# Nanobody substitutions against a Sphingomonas HTH LuxR-type protein

The nanobody covered a helical face of an HTH LuxR-type domain-containing protein from Sphingomonas, together with a strand and loop near the C-terminus of the modelled chain. All structures and binding outcomes described here were predicted by computer, and none was measured.

Target sequence: MLNATERVIAGRRATPTVHTPAPTSELLSLREREIAQLVTCGLSNKEIAQTLRISHWTVSTHLRRVFAKLDINRRVELCRLVTNENAPRLPG

Starting nanobody: QVQLQESGGGLVQAGGSLRLSCAASGISTSNSFVAWYRQTPGKQRERIAIITSGGGASYVDSVKGRFTISRDDAKNTMYLQMNSLIPEDTAVYYCNLTSFRRRALSFFWGRGTQVTVSS

Predicted starting complex, target first:
């Protein structure tokens, strides 16, 4: 059983009969993984471009590739694929 | 198992400074993106600063120029230097680590440290 995070990075393998899960880290380039991480942290494309010191156009291009590889259409779908561990509790 | 522990919070007068630390165990920070979030009662948690594994940093407008995020991967520790504090900065501050771990994208959270800025 794959959790949401594994669906983001689960890979191309020669597994025959089941729907292919979300692409592995092997399908996302290093830059695509960096951009996906920043999206899940809530940064806008402008903020990502500034943080990585690349153009806004380059961010948009990589993000479209991430969406295509993960078979998703929106940033919020990417954020839903993240596993939250040790989620903090509010002080009582 | 991964644990993040914040320290360095406390009470400070407006205009003052604090340095928050976040020590990680069970995971290396060197391949991770590190962020600081804060939360006031009744509001959603807000990301205020992030630093990538390569050192690029970004801040929300309300803290730009006053706060500096940094990392020391040799000590597996991250920092938030907070200058020119104002009462609106009063919140619980959480460190957050985002990483591809075991080919999954995971968020790890600290337990938080209280910062209180008196006027």
């Amino acid at each position: 059983m794959l959790n949401a995070t594994e669906r983001v990075i689960a890979g191309r393998r020669a597994t025959p009969t089941v729907h292919t899960p979300a692409p592995t880290s092997e399908l996302l380039s290093l830059r695509e993984r960096e951009i996906a991480q920043l999206v899940t942290c809530g940064l806008s494309n402008k903020e990502i471009a500034q943080t990585l010191r690349i153009s806004h156009w380059t961010v948009s291009t990589h993000l479209r590739r991430v969406f295509a590889k993960l078979d998703i259409n929106r940033r919020v779908e990417l954020c839903r694929l993240v596993t939250n561990e040790n989620a903090p509790r509010l002080p009582g | 198992q991964v644990q993040l522990q914040e320290s360095g919070g406390g009470l400070v007068q407006a205009g003052g400074s604090l340095r928050l630390s976040c020590a990680a165990s069970g995971i290396s920070t060197s391949n991770s993106f590190v962020a600081w979030y804060r939360q006031t009662p009744g509001k959603q948690r807000e990301r205020i600063a992030i630093i990538t594994s390569g050192g690029g940093a970004s801040y929300v407008d309300s803290v730009k120029g006053r706060f500096t995020i940094s990392r020391d991967d040799a000590k597996n520790t991250m920092y938030l230097q907070m200058n020119s504090l104002i009462p609106e900065d009063t919140a619980v501050y959480y460190c957050n680590l985002t990483s591809f771990r075991r080919r999954a994208l995971s968020f790890f959270w600290g337990r938080g440290t209280q910062v209180t800025v008196s006027s």

Numbering runs sequentially along each chain and follows no antibody scheme. In the starting model, the binder's Phe33 (CDR1) and Ile50 (CDR2) lay against the target surface spanning Glu34 to Leu43. CDR3 crossed target Gln37, Thr40 and Cys41, then paired backbone to backbone with the strand at Thr83 and Glu85. Each mutant was built on and compared with the reference, the best design up to that point.

## G56R + L105V

G56R + L105V was predicted to be neutral. In CDR2, Arg56 packed against target Thr51 and Arg53, bringing like charges together, whereas glycine had only grazed Thr51. In CDR3, the shorter Val105 lost leucine's contact with target Gln37 but still reached Thr40 and Val82, and added a backbone hydrogen bond to Leu81. Gains and losses may have cancelled.

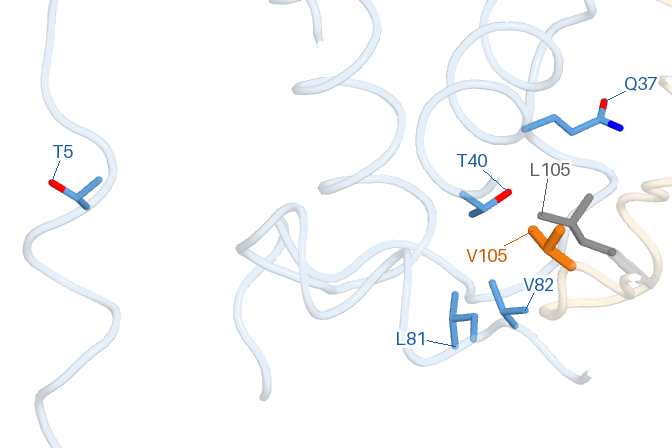
L105V near target Gln37, Thr40, Leu81 and Val82, with the old side chain gray, the new one orange and target residues blue. Each close-up shows one of several predicted models, with close polar atoms joined by dashes; some don't hold up in repeat predictions, and the text doesn't count them.

## S58M + A104L

S58M + A104L left predicted affinity about the same. Met58 in CDR2 packed against target Glu47, which serine had hardly reached, but a charged partner probably offered methionine little. Neither alanine nor leucine at CDR3 position 104 made a lasting contact.

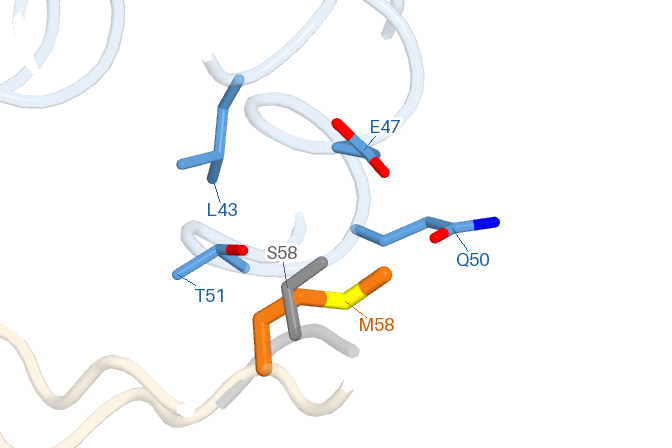
S58M near target Leu43, Glu47, Gln50 and Thr51.

## I50P + L105R

With I50P + L105R, the modelled interface deteriorated. No reliable pose emerged. Ile50 had rested on target Leu38, Cys41 and Leu43, and Leu105 on Gln37, Thr40 and Val82. Proline can distort a strand and arginine brings charge to a largely nonpolar contact, so either could have been responsible.

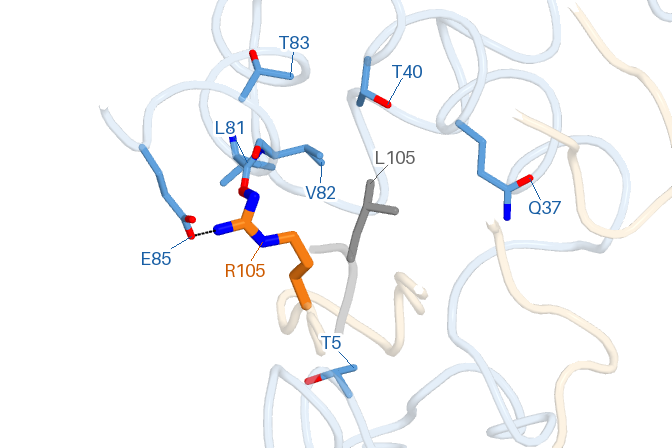
L105R near target Gln37, Thr40, Leu81 and Val82.

## F100L + R103D

F100L + R103D, both in CDR3, was predicted to be deleterious. The binder's placement became uncertain. Phe100 had packed against target Arg33 and Gln37, while Arg103 had only brushed Ile9. Losing the aromatic ring was a plausible cause, but could not be separated from the charge reversal.

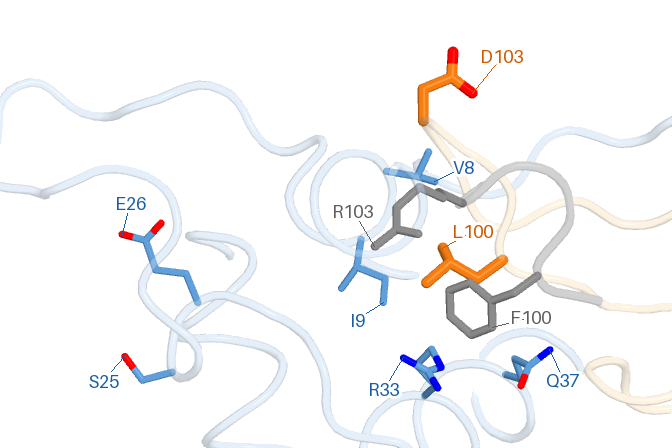
F100L and R103D near target Ile9, Ser25, Glu26, Arg33 and Gln37.

## F33L

Predicted affinity rose sharply with F33L, which became the reference. Phenylalanine had contacted target Glu34, Gln37 and Leu38; leucine kept the latter pair and reached Cys41 instead of Glu34. The pose shifted, with binder Asn31 gaining a backbone hydrogen bond to Gln37 and binder Thr98 leaving Cys41. The smaller hydrophobic side chain apparently let CDR1 settle more favorably on the helix.

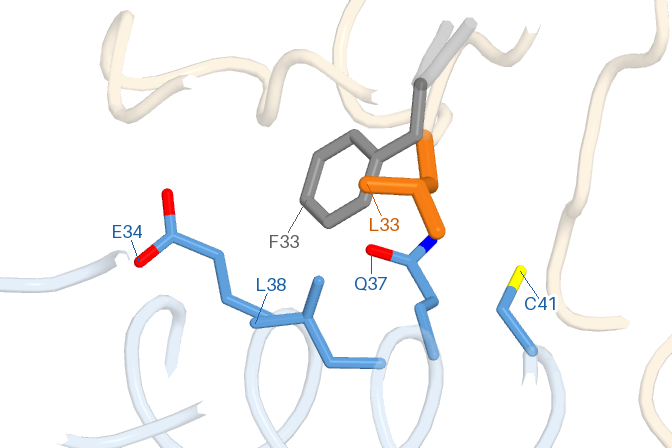
F33L near target Glu34, Gln37, Leu38 and Cys41.

## L33D

L33D was predicted to destabilize the complex severely. The model found no dependable binding arrangement. Aspartate removed leucine's packing on target Gln37, Leu38 and Cys41, and presumably placed a charge where it would be costly to bury, not far from the acidic Glu34.

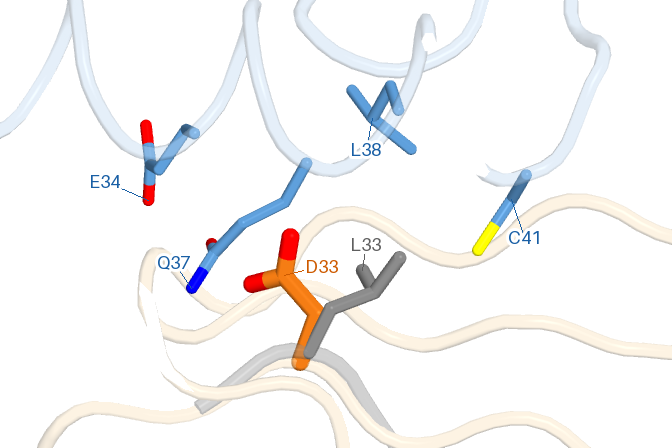
L33D laid onto the reference pose, near target Glu34, Gln37, Leu38 and Cys41.

## I50F

The modelled interface deteriorated markedly with I50F. Phenylalanine retained isoleucine's contacts with target Leu38 and Leu43 and extended to Thr51. Elsewhere, binder Arg47 lost Leu43, Phe107 lost Cys41, and Phe100 traded Gln37 for Leu70. The ring was probably too bulky, disturbing the fit well beyond CDR2.

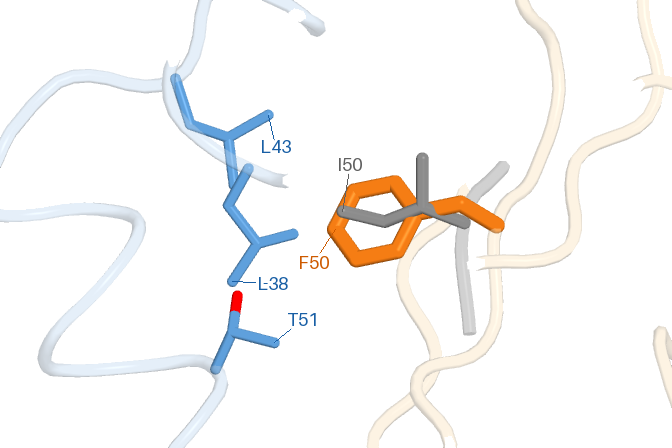
I50F near target Leu38, Leu43 and Thr51.

## R102G

R102G was predicted to be beneficial and was carried forward with F33L. Arginine at this CDR3 position had made only marginal contact with target Thr24, whereas glycine formed a backbone hydrogen bond to it. Glycine's flexibility may have allowed the loop to approach more closely, outweighing the loss of binder Trp109's packing on target Asn86.

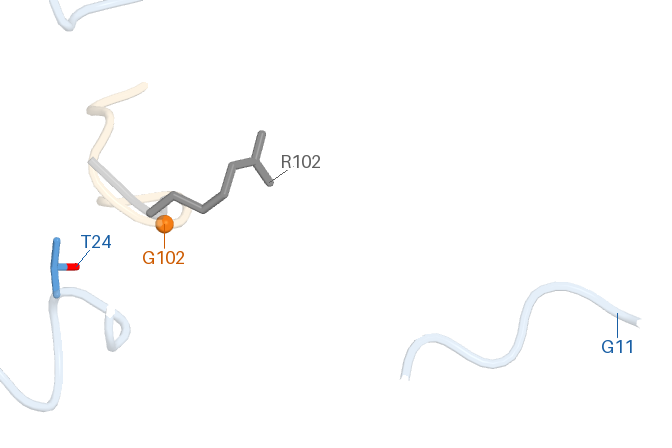
R102G near target Gly11 and Thr24.

## G56H

G56H made little difference to predicted affinity. Histidine packed against target Thr51 and Leu52, an area glycine had scarcely touched. However, binder Thr52 lost a hydrogen bond to target Glu34, which may have offset the added packing.

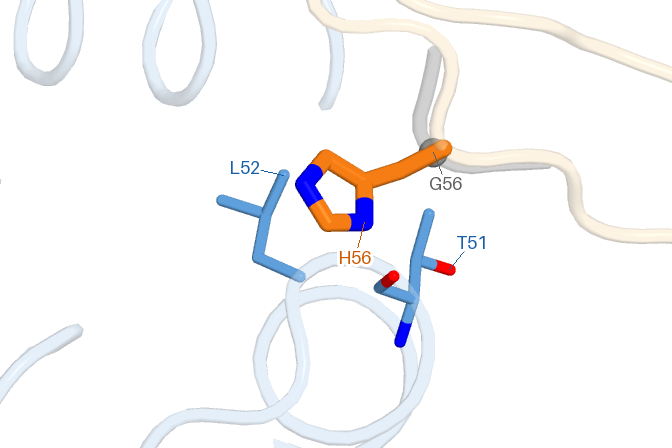
G56H near target Thr51 and Leu52.

## L33I

Predicted affinity fell with L33I. Isoleucine kept target Gln37 and Leu38 but gave up Cys41, which binder Ile50 contacted instead. Because the two isomers are similarly hydrophobic, shape was the likely issue: isoleucine branches closer to the backbone.

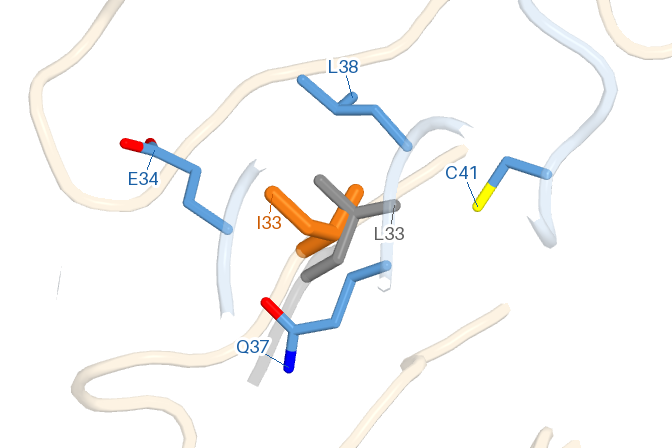
L33I near target Glu34, Gln37, Leu38 and Cys41.

## G56N + L105I

G56N + L105I was predicted to stabilize the complex, and both substitutions entered the reference. Unlike glycine, Asn56 packed against target Thr51 and Leu52 and hydrogen-bonded to the Thr51 backbone. Ile105 preserved leucine's backbone pairing and its packing on Thr40 and Val82, while adding packing on Leu81. Binder Trp109 regained target Asn86, and binder Thr52 left Glu34. Either substitution could have supplied the benefit, since neither was tested alone.

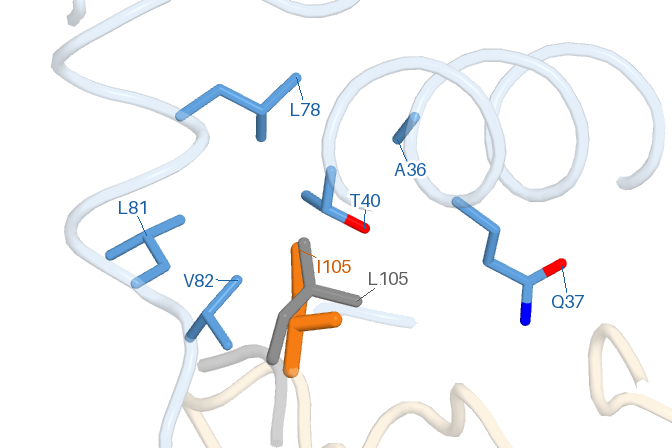
L105I near target Thr40, Leu78, Leu81 and Val82.

## A104L

A104L on its own was predicted to be neutral. Leucine packed against target Leu81, where alanine had only skimmed Thr24, Leu81 and Thr83. The added hydrophobic contact was perhaps too exposed to matter.

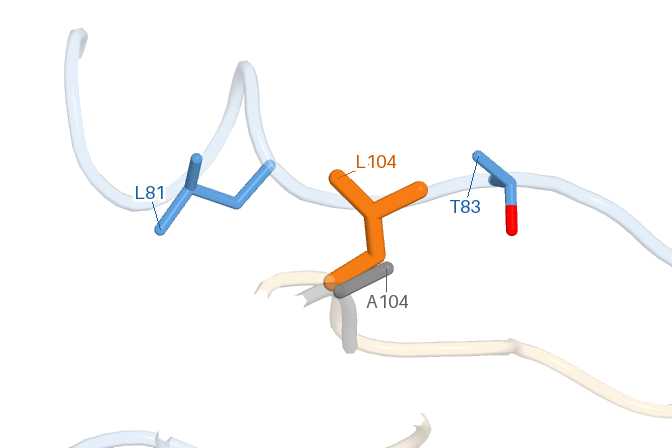
A104L near target Leu81 and Thr83.

## G54S

The modelled interface was essentially unaffected by G54S. Serine kept this CDR2 position's backbone hydrogen bond to target Glu34 and added another through its hydroxyl. Such a bond may do little more than replace one with water.

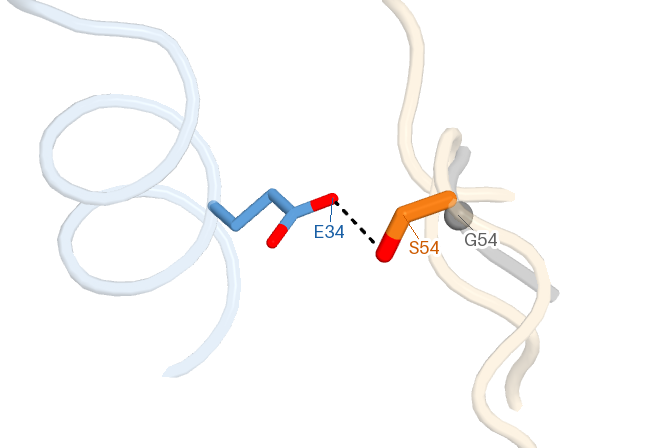
G54S beside target Glu34.

## A57T + A104L

A57T + A104L produced no clear change in predicted affinity. Thr57 in CDR2 stayed at the fringe of target Thr51, as alanine had, and Leu104 again packed on Leu81. Binder Leu33 lost target Cys41 without an evident net penalty, suggesting that this contact alone did not explain the preference for leucine at position 33.

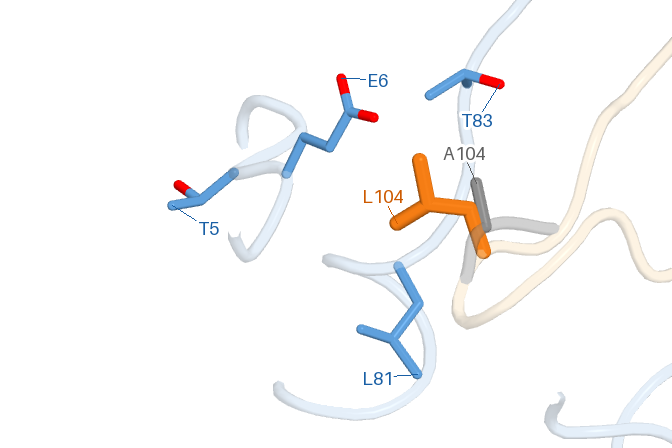
A104L near target Thr5, Glu6, Leu81 and Thr83.

## S99G

S99G was predicted to neither stabilize nor destabilize the complex. Serine and glycine alike barely reached target Gln37, so this CDR3 side chain seemed dispensable. Nearby, binder Ile105 picked up target Leu78 while Phe100 lost Leu28.

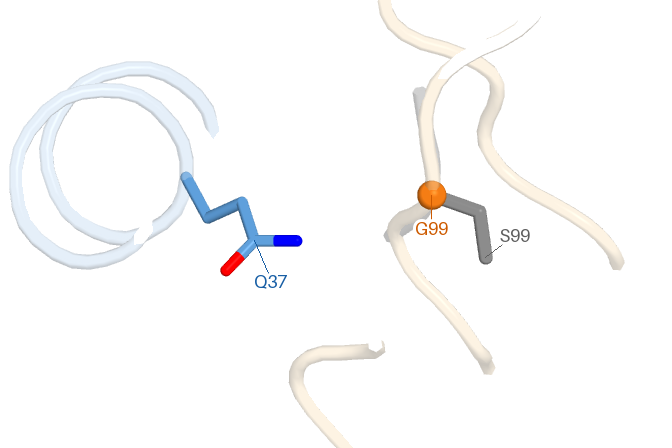
S99G beside target Gln37.

## L33Q + F108Y

L33Q + F108Y was predicted to be deleterious. Gln33 hydrogen-bonded to the backbone of target Gln37 and Leu38 but lacked leucine's packing on Cys41. Binder Asn31 and Asn56 lost their hydrogen bonds to Gln37 and Thr51, and Ile50 exchanged Leu43 for Cys41. In CDR3, Tyr108 lay on target Glu85 just as phenylalanine had. The polar residue at position 33 was therefore the likelier cause, though it was not isolated.

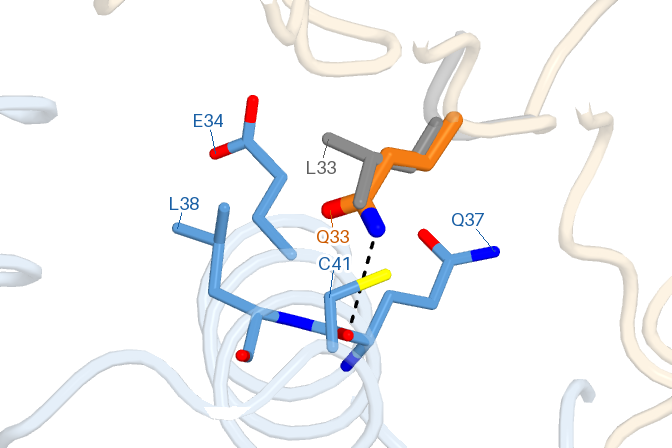
L33Q near target Glu34, Gln37, Leu38 and Cys41.

## S58N + T98N

Predicted affinity held roughly steady with S58N + T98N. Asn58 kept serine's packing on target Thr51, hydrogen-bonded to it and reached Leu43. In CDR3, Asn98 retained threonine's contacts with Gln37 and added hydrogen bonds to Thr40 and the Gln37 backbone. Meanwhile, binder Phe100 and Gly102 lost their contacts with target Thr24, and Arg103 left Pro21, possibly cancelling the gains.

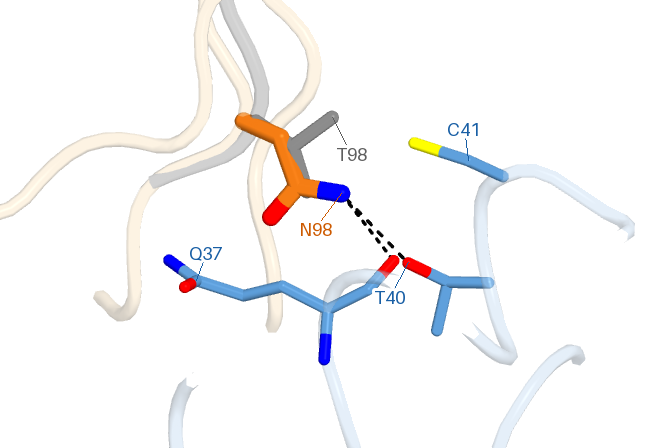
T98N near target Gln37, Thr40 and Cys41.

## Final design and target preferences

The best design overall carried F33L + G56N + R102G + L105I. Its modelled interface was greatly improved over that of the starting nanobody and was predicted with confidence.

Final nanobody: QVQLQESGGGLVQAGGSLRLSCAASGISTSNSLVAWYRQTPGKQRERIAIITSGGNASYVDSVKGRFTISRDDAKNTMYLQMNSLIPEDTAVYYCNLTSFRGRAISFFWGRGTQVTVSS

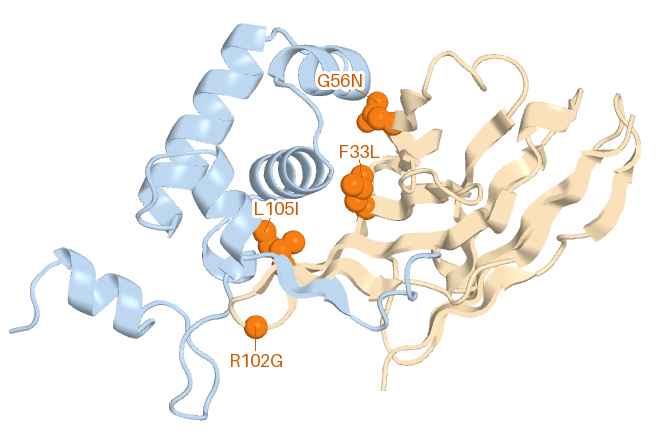
The final complex, with the target pale blue, the binder pale orange and side chains that differ from the start as orange spheres.

The predictions favored closely fitting aliphatic side chains over the target patch formed by Gln37, Leu38, Cys41 and Leu43. Leucine was preferred at binder position 33, over phenylalanine, isoleucine and aspartate, and probably glutamine. At position 50, isoleucine fared far better than phenylalanine.

In CDR3, the favored design used Gly102 to bond with the backbone of target Thr24 and retained the aromatic Phe100 against Arg33 and Gln37. The binder's Ile105, Phe107 and Trp109 paired their backbones with the target's Leu81 to Glu85 segment, while their hydrophobic side chains covered Thr40, Cys41, Val82 and Pro88. In CDR2, Asn56 offered a compact hydrogen-bonding partner for the target's Thr51 backbone, although its benefit was seen only together with Ile105.

The substitutions tried at binder positions 54, 57, 58, 98, 99 and 104 brought no predicted gain, even when they added contacts. The predictions argued most strongly against charge at position 33 and aromatic bulk at 33 or 50. With less certainty, because they were tested in pairs, they also disfavored Pro50, Arg105, Leu100 and Asp103.